# Substitutions in a minibinder against a Solobacterium peptidase domain protein

The target is a peptidase S24/S26A/S26B/S26C domain-containing protein from Solobacterium.

Target sequence: MDKESYLNNPQKIIMVSPELFDSDKSDFIAYASGNGMIRSGISDGDTLIFKNTSKLKDGEIGAFIMKGKETAVKRYFKRNDTVILEFDDGIQPPMIFSEKDVEIVGKLTYIIKKI

Starting minibinder (73 residues): MSKIEKLIIEVESKDGPVLAEFIFKGKDVEVNVGQPEISFRQYLEVAKVLNKLIKKRGIKNEALVMPKKLSLN

Computed backbone of the complex, before any changes:
Amino acid sequence: MDKESYLNNPQKIIMVSPELFDSDKSDFIAYASGNGMIRSGISDGDTLIFKNTSKLKDGEIGAFIMKGKETAVKRYFKRNDTVILEFDDGIQPPMIFSEKDVEIVGKLTYIIKKI
Amino acid sequence: MSKIEKLIIEVESKDGPVLAEFIFKGKDVEVNVGQPEISFRQYLEVAKVLNKLIKKRGIKNEALVMPKKLSLN
């Protein structure tokens, strides 16, 4: 067995216009799963483009790592040392964390709708 | 005209390393990882390595991107 037998998990590669995406700044792309942000215009299966940043303003939608491993895409608010991550589906209550338990990894900049 | 180049890199992350294979066929790239699932932090580090390798090879007219599925729930 050579070490190529371990590398059996192909990752999808897509092409994106550099006008939407700055690879030099480590911007990233995600596929949306679920409808927790449906009222923000994000549907299951949409393509999301994130600017790589560790800072957000109140009301911006971001990508987060919480408690070291869980991921989220939510609307961001900060009050002192408290981070509030809001769903936008009209149903679910906000998630509330201490600032130290949430890492900002990106700001949503574009939504590409799957029709 | 296509030159095939294969790189195997153990990509470091806070969630542990992930073995990644980058195969360049001219301006096309294929990426394989050594585990069925990688964490989002591992994904971000692999994507950073991909971006550096793409830039080093002068691939400039398109952003070749490895997307990740993220839950909104």
């Amino acid at each position: 067995m050579d070490k190529e037998s371990y590398l059996n998990n192909p990752q999808k590669i897509i092409m994106v216009s550099p006008e939407l995406f700055d690879s030099d700044k480590s911007d990233f792309i995600a596929y949306a799963s679920g409808n927790g942000m449906i009222r923000s215009g994000i549907s299951d299966g949409d393509t999301l483009i994130f600017k790589n940043t560790s800072k957000l303003k109140d009301g911006e939608i971001g990508a987060f790592i919480m408690k070291g491993k869980e991921t989220a895409v939510k609307r961001y608010f900060k009050r002192n040392d408290t981070v509030i991550l809001e769903f936008d589906d009209g149903i679910q209550p906000p998630m509330i964390f201490s600032e130290k338990d949430v890492e900002i990894v990106g700001k949503l900049t574009y939504i590409i709708k799957k029709i | 005209m296509s030159k095939i180049e294969k790189l195997i890199i153990e990509v470091e992350s806070k969630d542990g390393p992930v073995l990644a294979e980058f195969i360049f066929k001219g301006k096309d790239v294929e990426v394989n990882v050594g585990q069925p699932e990688i964490s989002f932090r591992q994904y971000l580090e692999v994507a950073k390595v991909l971006n550096k390798l793409i830039k080093k090879r002068g691939i400039k007219n398109e952003a070749l991107v490895m997307p990740k599925k993220l839950s909104l729930n």

All structures described here, and every gain, loss or absence of change in binding, come from computation rather than measurement.

## The central loops, second strand and helix

In silico, Gln35Glu together with Lys60Trp should raise affinity relative to the starting design, the initial reference. Both lie in binder loops. Glu35 keeps the backbone hydrogen bond that Gln35 makes to target Asn9, and neither side chain at 60 touches the target consistently. Nearby, binder Asn61 and Met66 gain backbone pairing with target Val16 and Ile29, respectively. The gain cannot be assigned to either substitution, and the variant becomes the reference.

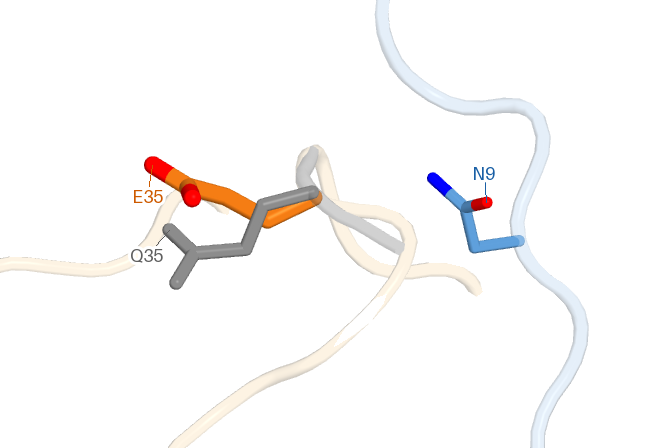
Gln35Glu beside target Asn9, with the old side chain in gray, the new one in orange and target residues in blue. In every panel, a dashed line is a polar contact in that particular model; the text goes by what most predictions agree on, which may be fewer bonds.

Applied to the reference, Glu21Asp is predicted to disfavor binding. This second-strand residue still touches target Leu7 and adds a hydrogen bond to target Ser5, but binder Ile8 leaves Leu7 and binder Asn61 loses its backbone pairing. The shorter side chain may shift how the binder sits. The reference is kept.

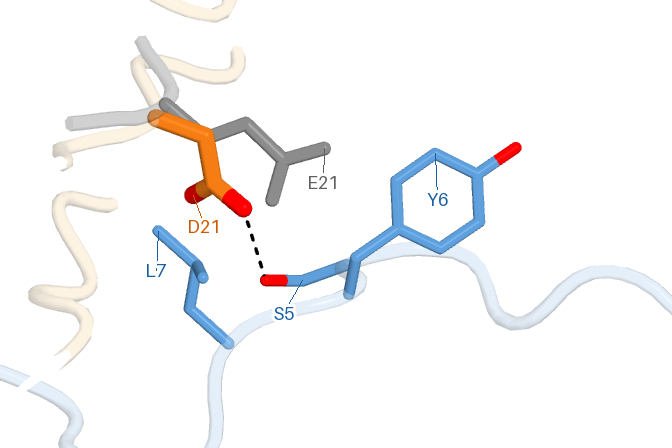
Glu21Asp with target Ser5, Tyr6 and Leu7.

The modelled effect of Phe40Gln is to weaken binding. From the binder's helix, Phe40 lies against target Phe28, Ile65, Thr71 and Val105, whereas Gln40 reaches only Ile65 and Thr71. A polar amide is probably a poor replacement for an aromatic ring on this largely hydrophobic patch, and it is not adopted.

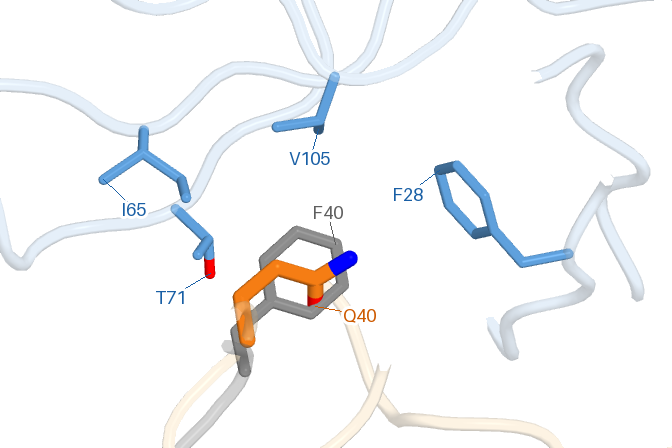
Phe40Gln with target Phe28, Ile65, Thr71 and Val105.

## The fourth strand and neighboring sites

In the Glu30Asp/Ala63Ser variant, the binder's predicted hold on the target is weaker. Binder residue 30, in the third strand, goes from grazing target Ile13 to making no lasting contact. In the fourth strand, Ala63 pairs with the backbone of target Ile14 and nestles against target Phe21 and Ile29. Ser63 keeps Phe21, loses Ile29 and pairs with Val16 instead. This slip in strand register may be the cost, and the pair is dropped.

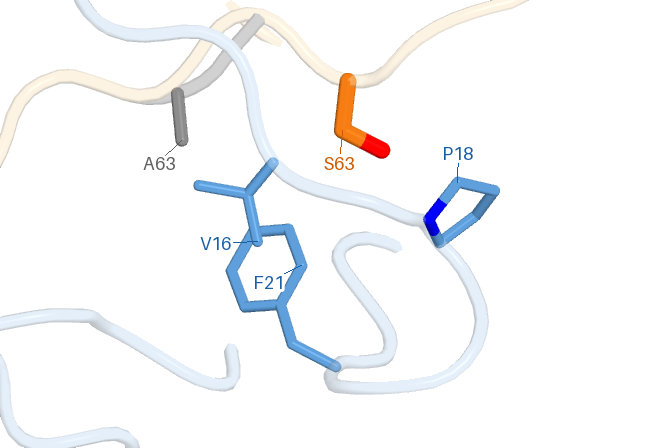
Ala63Ser with target Val16, Pro18 and Phe21, the old binder superimposed on the new pose.

With Gly34Ser and Leu64Met, the binder appears in the model to bind less tightly. Binder loop position 34 only brushes target Tyr6, Leu7 and Asn9 in either form. Leu64 rests on target Gln11, while Met64 lies on target Ile13 and Met15. The fourth strand slips again, with binder Ala63 pairing with target Val16 in place of Asn61, so the new hydrophobic contacts may reflect a less favorable alignment. Neither substitution is retained.

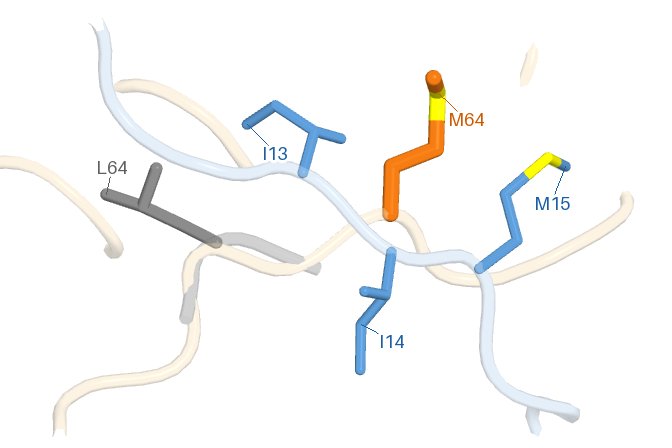
Leu64Met with target Ile13, Ile14 and Met15, the old binder superimposed on the new pose.

The combination of Glu35Gln and Leu72Met reduces computed affinity. Gln35 restores the starting residue and still bonds to target Asn9. In the binder's C-terminal tail, Met72 fills the same pocket as leucine, lined by target Ala32, Met37, Ile42 and Val73, and also reaches Gly36 and Leu48. Binder Asn61 loses its contacts with target Val16 and Pro18, but the substituted sites themselves offer no clear explanation. The reference stands.

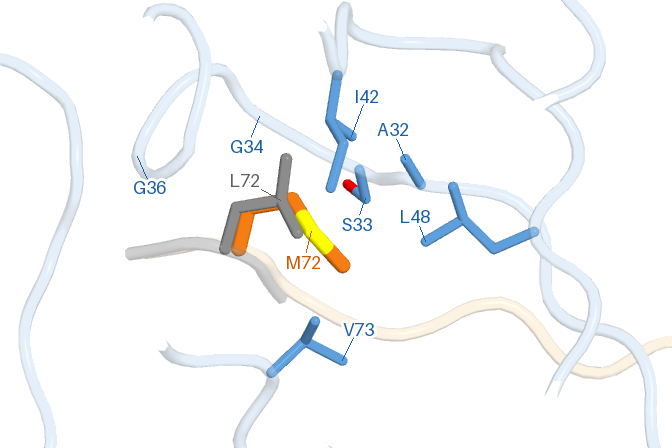
Leu72Met with target Ala32, Ser33, Gly34, Gly36, Ile42, Leu48 and Val73.

In silico, Glu21Asp with Ala63Ile should lower affinity. Asp21 stays on target Leu7. Ile63 keeps target Phe21 but trades Ile29 for Pro18 and Ser23, and its backbone pairing moves from Ile14 to Val16, as with serine. The site may have room only for alanine in the reference register, although Asp21 is unfavorable alone and could account for the decline. Both are discarded.

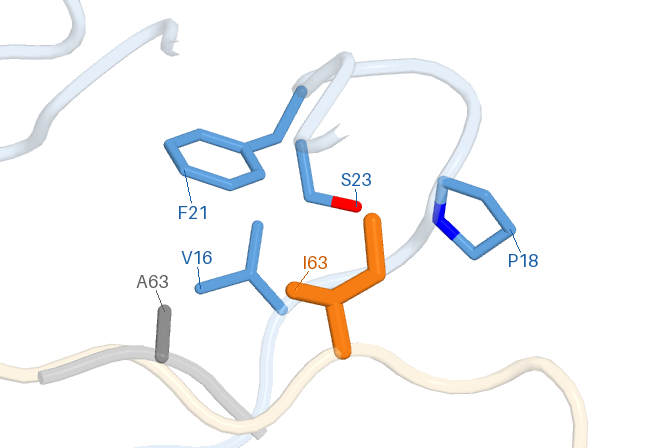
Ala63Ile with target Val16, Pro18, Phe21 and Ser23, the old binder superimposed on the new pose.

Applied to the reference, Leu19Tyr and Asn51Asp are predicted to disfavor binding strongly. Beforehand, second-strand Leu19 touches target Lys3 and Leu7, and helical Asn51 touches target Ser23. The variant has no reliable bound structure, so its contacts cannot be interpreted. A bulky ring at 19, or a negative charge near target Asp24 and Asp27, could be responsible. The reference is unchanged.

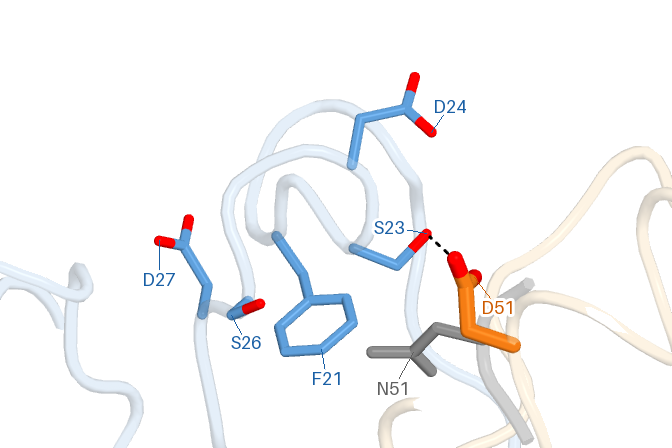
Asn51Asp with target Phe21, Ser23, Asp24, Ser26 and Asp27.

What Glu62Val does to binding, by calculation, is strengthen it. Binder Glu62 lies across target Ile13 and Met15. Val62 touches only Ile13, which binder Val29 now joins in covering. A β-branched hydrophobic residue plausibly suits both the fourth strand and this nonpolar surface better than a carboxylate does. The variant becomes the reference.

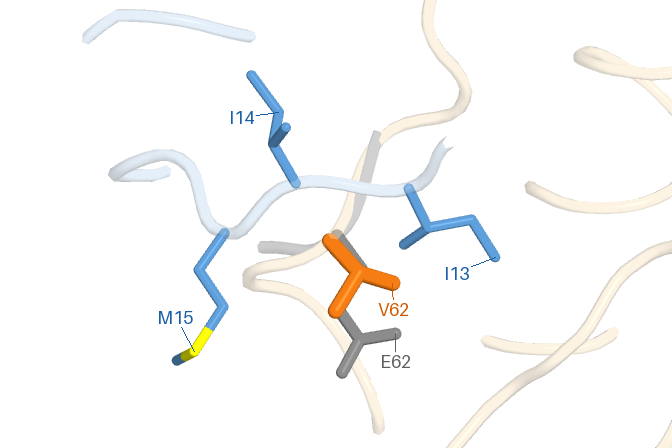
Glu62Val with target Ile13, Ile14 and Met15.

## The C-terminal tail and the strand edges

In the Lys69Glu/Leu70Tyr variant, the modelled hold on the target is weaker. Binder Lys69 rests on target Tyr31 and Ser33, while Leu70 tucks against target Ala30, Phe50, Thr71 and Val73 and pairs with the backbone of Tyr31 and Ser33. Neither replacement keeps a stable contact, and binder Leu72 loses part of its packing. Tyrosine may be too large for the pocket, though the charge reversal could also dislodge the tail. The pair is rejected.

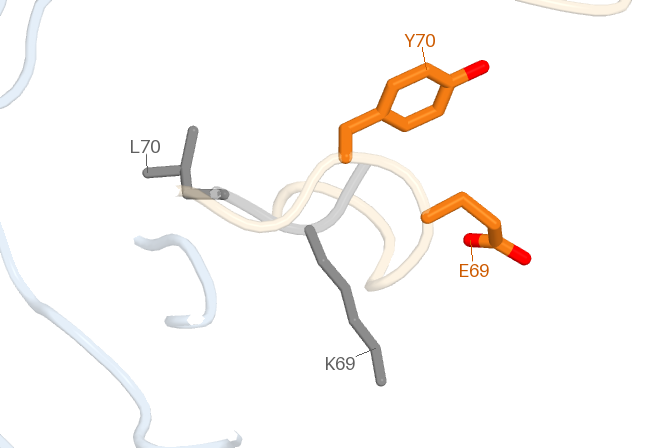
Leu70Tyr and Lys69Glu, the old binder superimposed on the new pose, with no target residue near enough to be drawn.

With Asn73Ser, the binder is expected to bind about as tightly as before. The terminal asparagine hydrogen-bonds to the backbone of target Asn35 and Gly36, whereas serine merely skims that loop. Such bonds at a chain end probably add little, since water can replace them. The reference keeps Asn73.

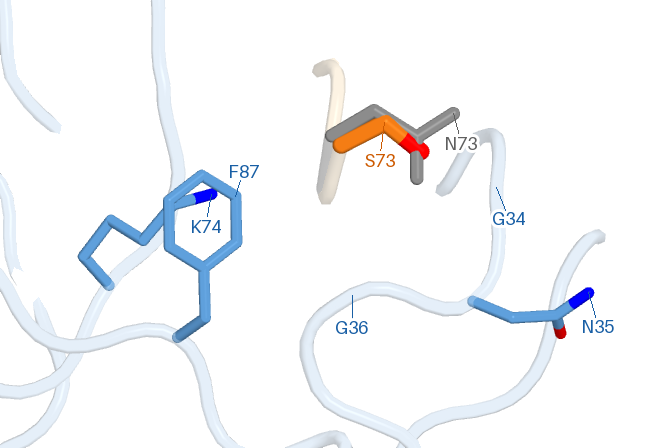
Asn73Ser with target Gly34, Asn35, Gly36, Lys74 and Phe87.

The Leu72Met substitution, made alone, is essentially neutral for predicted affinity. Methionine reproduces leucine's packing and its backbone bonds to target Ser33 and Lys74, so the pocket seems to accept either. This points to Glu35Gln as the likelier liability in the earlier pair, although the reference has since changed. Leu72 stays.

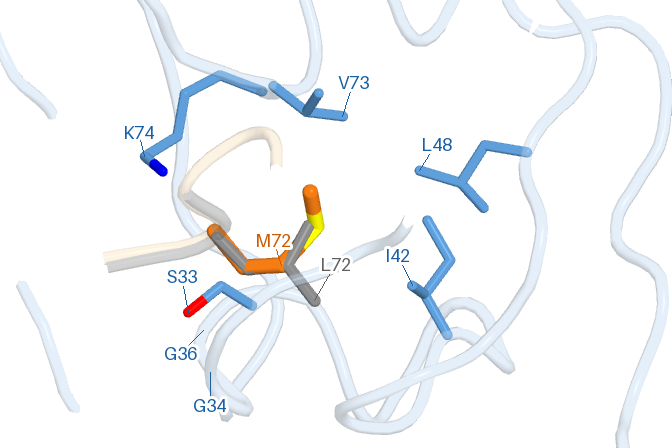
Leu72Met with target Ser33, Gly34, Gly36, Ile42, Leu48, Val73 and Lys74.

In silico, Val33Asn with Asn73Glu should lower affinity sharply. In the reference, third-strand Val33 pairs with the backbone of target Asn9 and packs against Asn9 and Gln11, while binder Asn73 bonds to the loop around target Gly36. The variant cannot be placed on the target with confidence. Asparagine, a poor strand former, may disturb the pairing, but the tolerance of serine at 73 does not rule out harm from a charge there. Neither is carried forward.

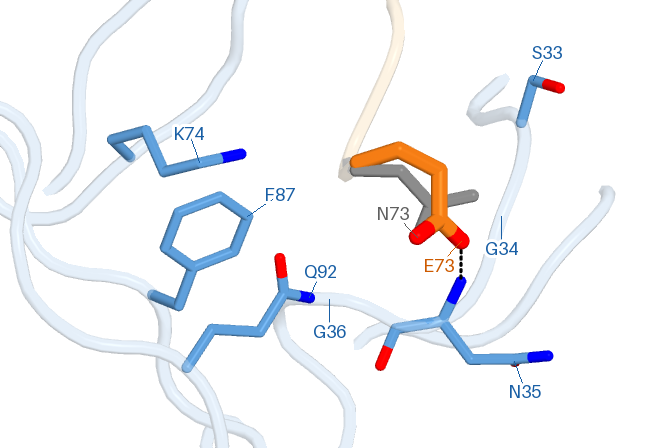
Asn73Glu with target Ser33, Gly34, Asn35, Gly36, Lys74, Phe87 and Gln92.

Applied to the reference, Val62Ser disfavors binding in the model. Serine only grazes target Ile13, Ile14 and Met15, and binder Val29 also lets go of Ile13. Since valine outperforms both glutamate and serine, its advantage probably lies in hydrophobic cover and strand preference, beyond the removal of a charge. Val62 is retained.

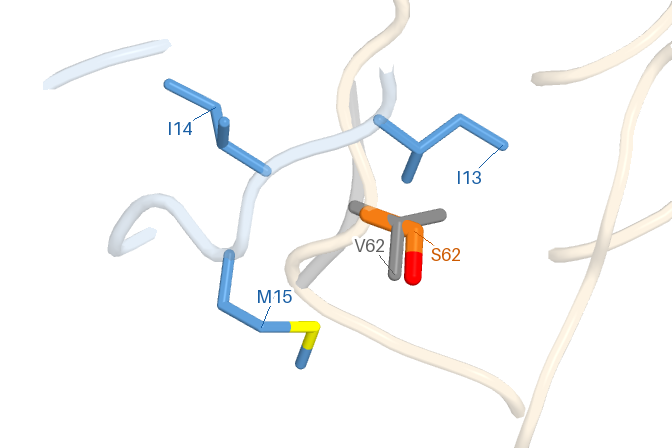
Val62Ser with target Ile13, Ile14 and Met15.

## The helix and the contacts near the target's N-terminus

The computed effect of Arg41Phe is to strengthen binding. Helical Arg41 lies on target Ile65 and forms a salt bridge with target Glu103. Phe41 packs against both, and binder Lys14 takes over the salt bridge. The ring likely extends the hydrophobic contact made by neighboring Phe40 without leaving the target's acid unpaired. This variant is the new reference.

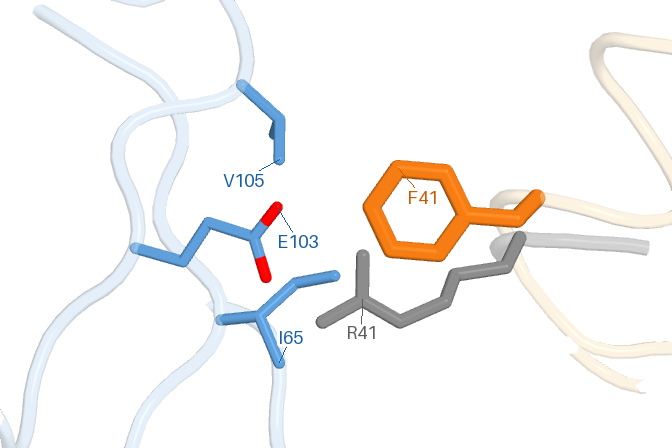
Arg41Phe with target Ile65, Glu103 and Val105.

In the Glu21Gln variant, the predicted hold on the target is much weaker. In the current reference, binder Glu21 hydrogen-bonds to target Ser5 and the backbone of Tyr6, and packs along Ser5 through Leu7. Gln21 keeps only Leu7, and the binder also loses the Lys14 salt bridge and the bond from Glu35 to target Asn9. The amide seems to give up the carboxylate's bonds while offering nothing in exchange, and it is not adopted.

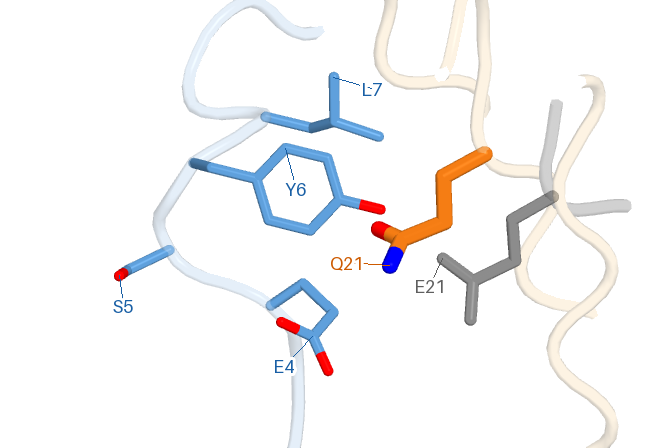
Glu21Gln with target Glu4, Ser5, Tyr6 and Leu7.

With Glu21Arg and Lys69Arg, the binder is expected to bind far less tightly. No dependable pose emerges to compare with the contacts of Glu21 at target Ser5 to Leu7, or of Lys69 at target Tyr31 and Ser33. The charge reversal at 21 is the more drastic change and a plausible cause, but it is not isolated. The reference stands.

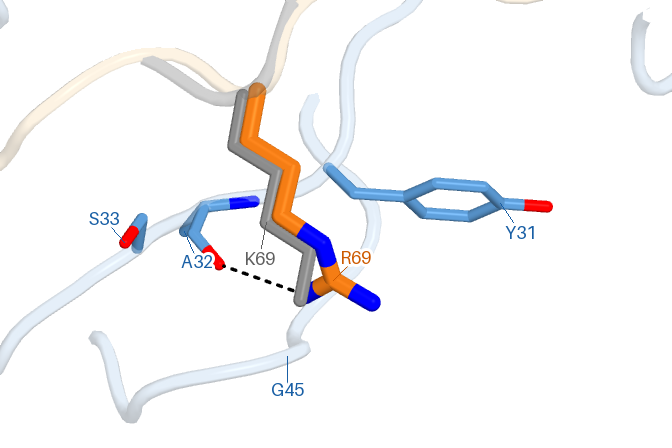
Lys69Arg with target Tyr31, Ala32, Ser33 and Gly45.

The Val33Ser and Tyr43Trp substitutions together greatly reduce predicted affinity, and the bound arrangement becomes uncertain. Serine removes the branched side chain that lies on target Asn9 and Gln11. In the helix, Tyr43 packs against target Phe28 and hydrogen-bonds to the backbone of Ile29, a geometry that tryptophan may not reproduce. Either could be responsible, and both are discarded.

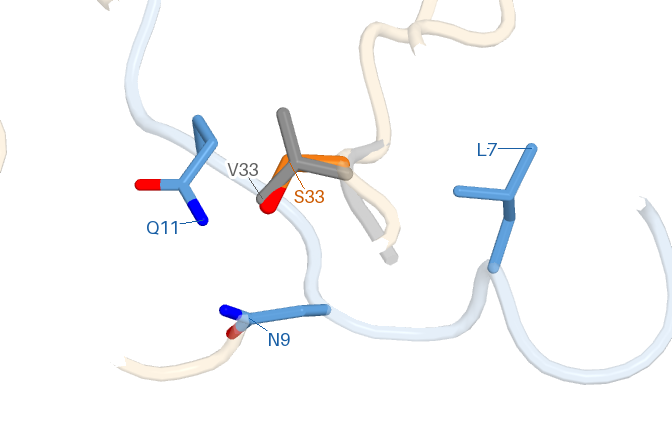
Val33Ser with target Leu7, Asn9 and Gln11.

In silico, Glu21Leu with Lys55His should raise affinity. Leu21 gives up the hydrogen bonds to target Ser5 and Tyr6 and packs against Glu4 and Leu7, while binder Ile8 regains Leu7 and binder Lys6 forms a salt bridge with Glu4. On the helix, His55 replaces a salt bridge to target Asp24 with hydrogen bonds to Ser23 and Asp24. Unlike glutamine, leucine may repay the lost bonds with hydrophobic packing, but its share cannot be separated from histidine's. Both are carried forward.

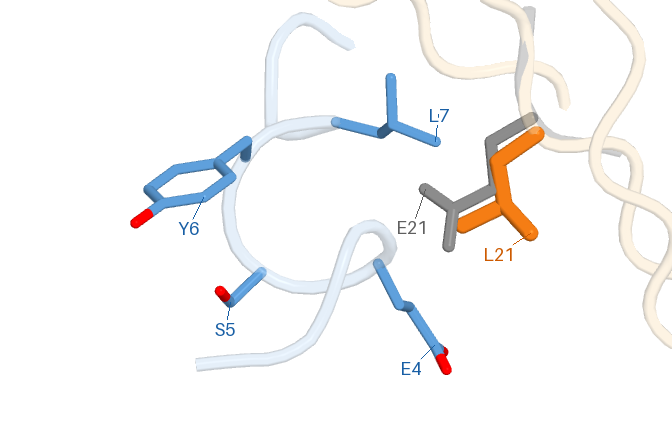
Glu21Leu with target Glu4, Ser5, Tyr6 and Leu7.

## The complete interface

This last variant is the best overall, with a confidently modelled interface and predicted binding far better than that of the start. It carries Glu21Leu, Gln35Glu, Arg41Phe, Lys55His, Lys60Trp and Glu62Val.

Final sequence: MSKIEKLIIEVESKDGPVLALFIFKGKDVEVNVGEPEISFFQYLEVAKVLNKLIHKRGIWNVALVMPKKLSLN

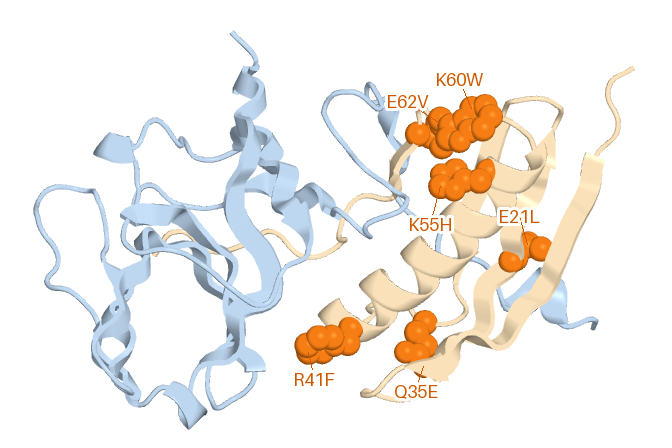
The final complex, with the target in pale blue, the binder in pale orange and side chains that differ from the start as orange spheres.

The predictions favor a binder that pairs its backbone with the target and covers the adjoining hydrophobic patches. Along target Asn9 to Val16, they favor binder Val33, Val62 over target Ile13, and a small Ala63 against target Phe21 and Ile29. Variants with polar residues at these positions, or with a shifted fourth strand, fare worse.

On the helix, the preference is for aromatic rings at 40 and 41 over target Phe28, Ile65 and Val105, with binder Lys14 available to pair with target Glu103. Tyr43 and a neutral Asn51 are best preserved, although each is replaced only alongside another change. In the tail, the predictions favor keeping Lys69 and Leu70, accept leucine or methionine in the pocket at 72, and tolerate serine at 73.

Near target Leu7, binder position 21 is favored as glutamate or, in company with His55, as leucine. Aspartate and glutamine are to be avoided there, and probably arginine as well. Throughout, the predictions give little reason to add contacts at the expense of strand register or a seated tail.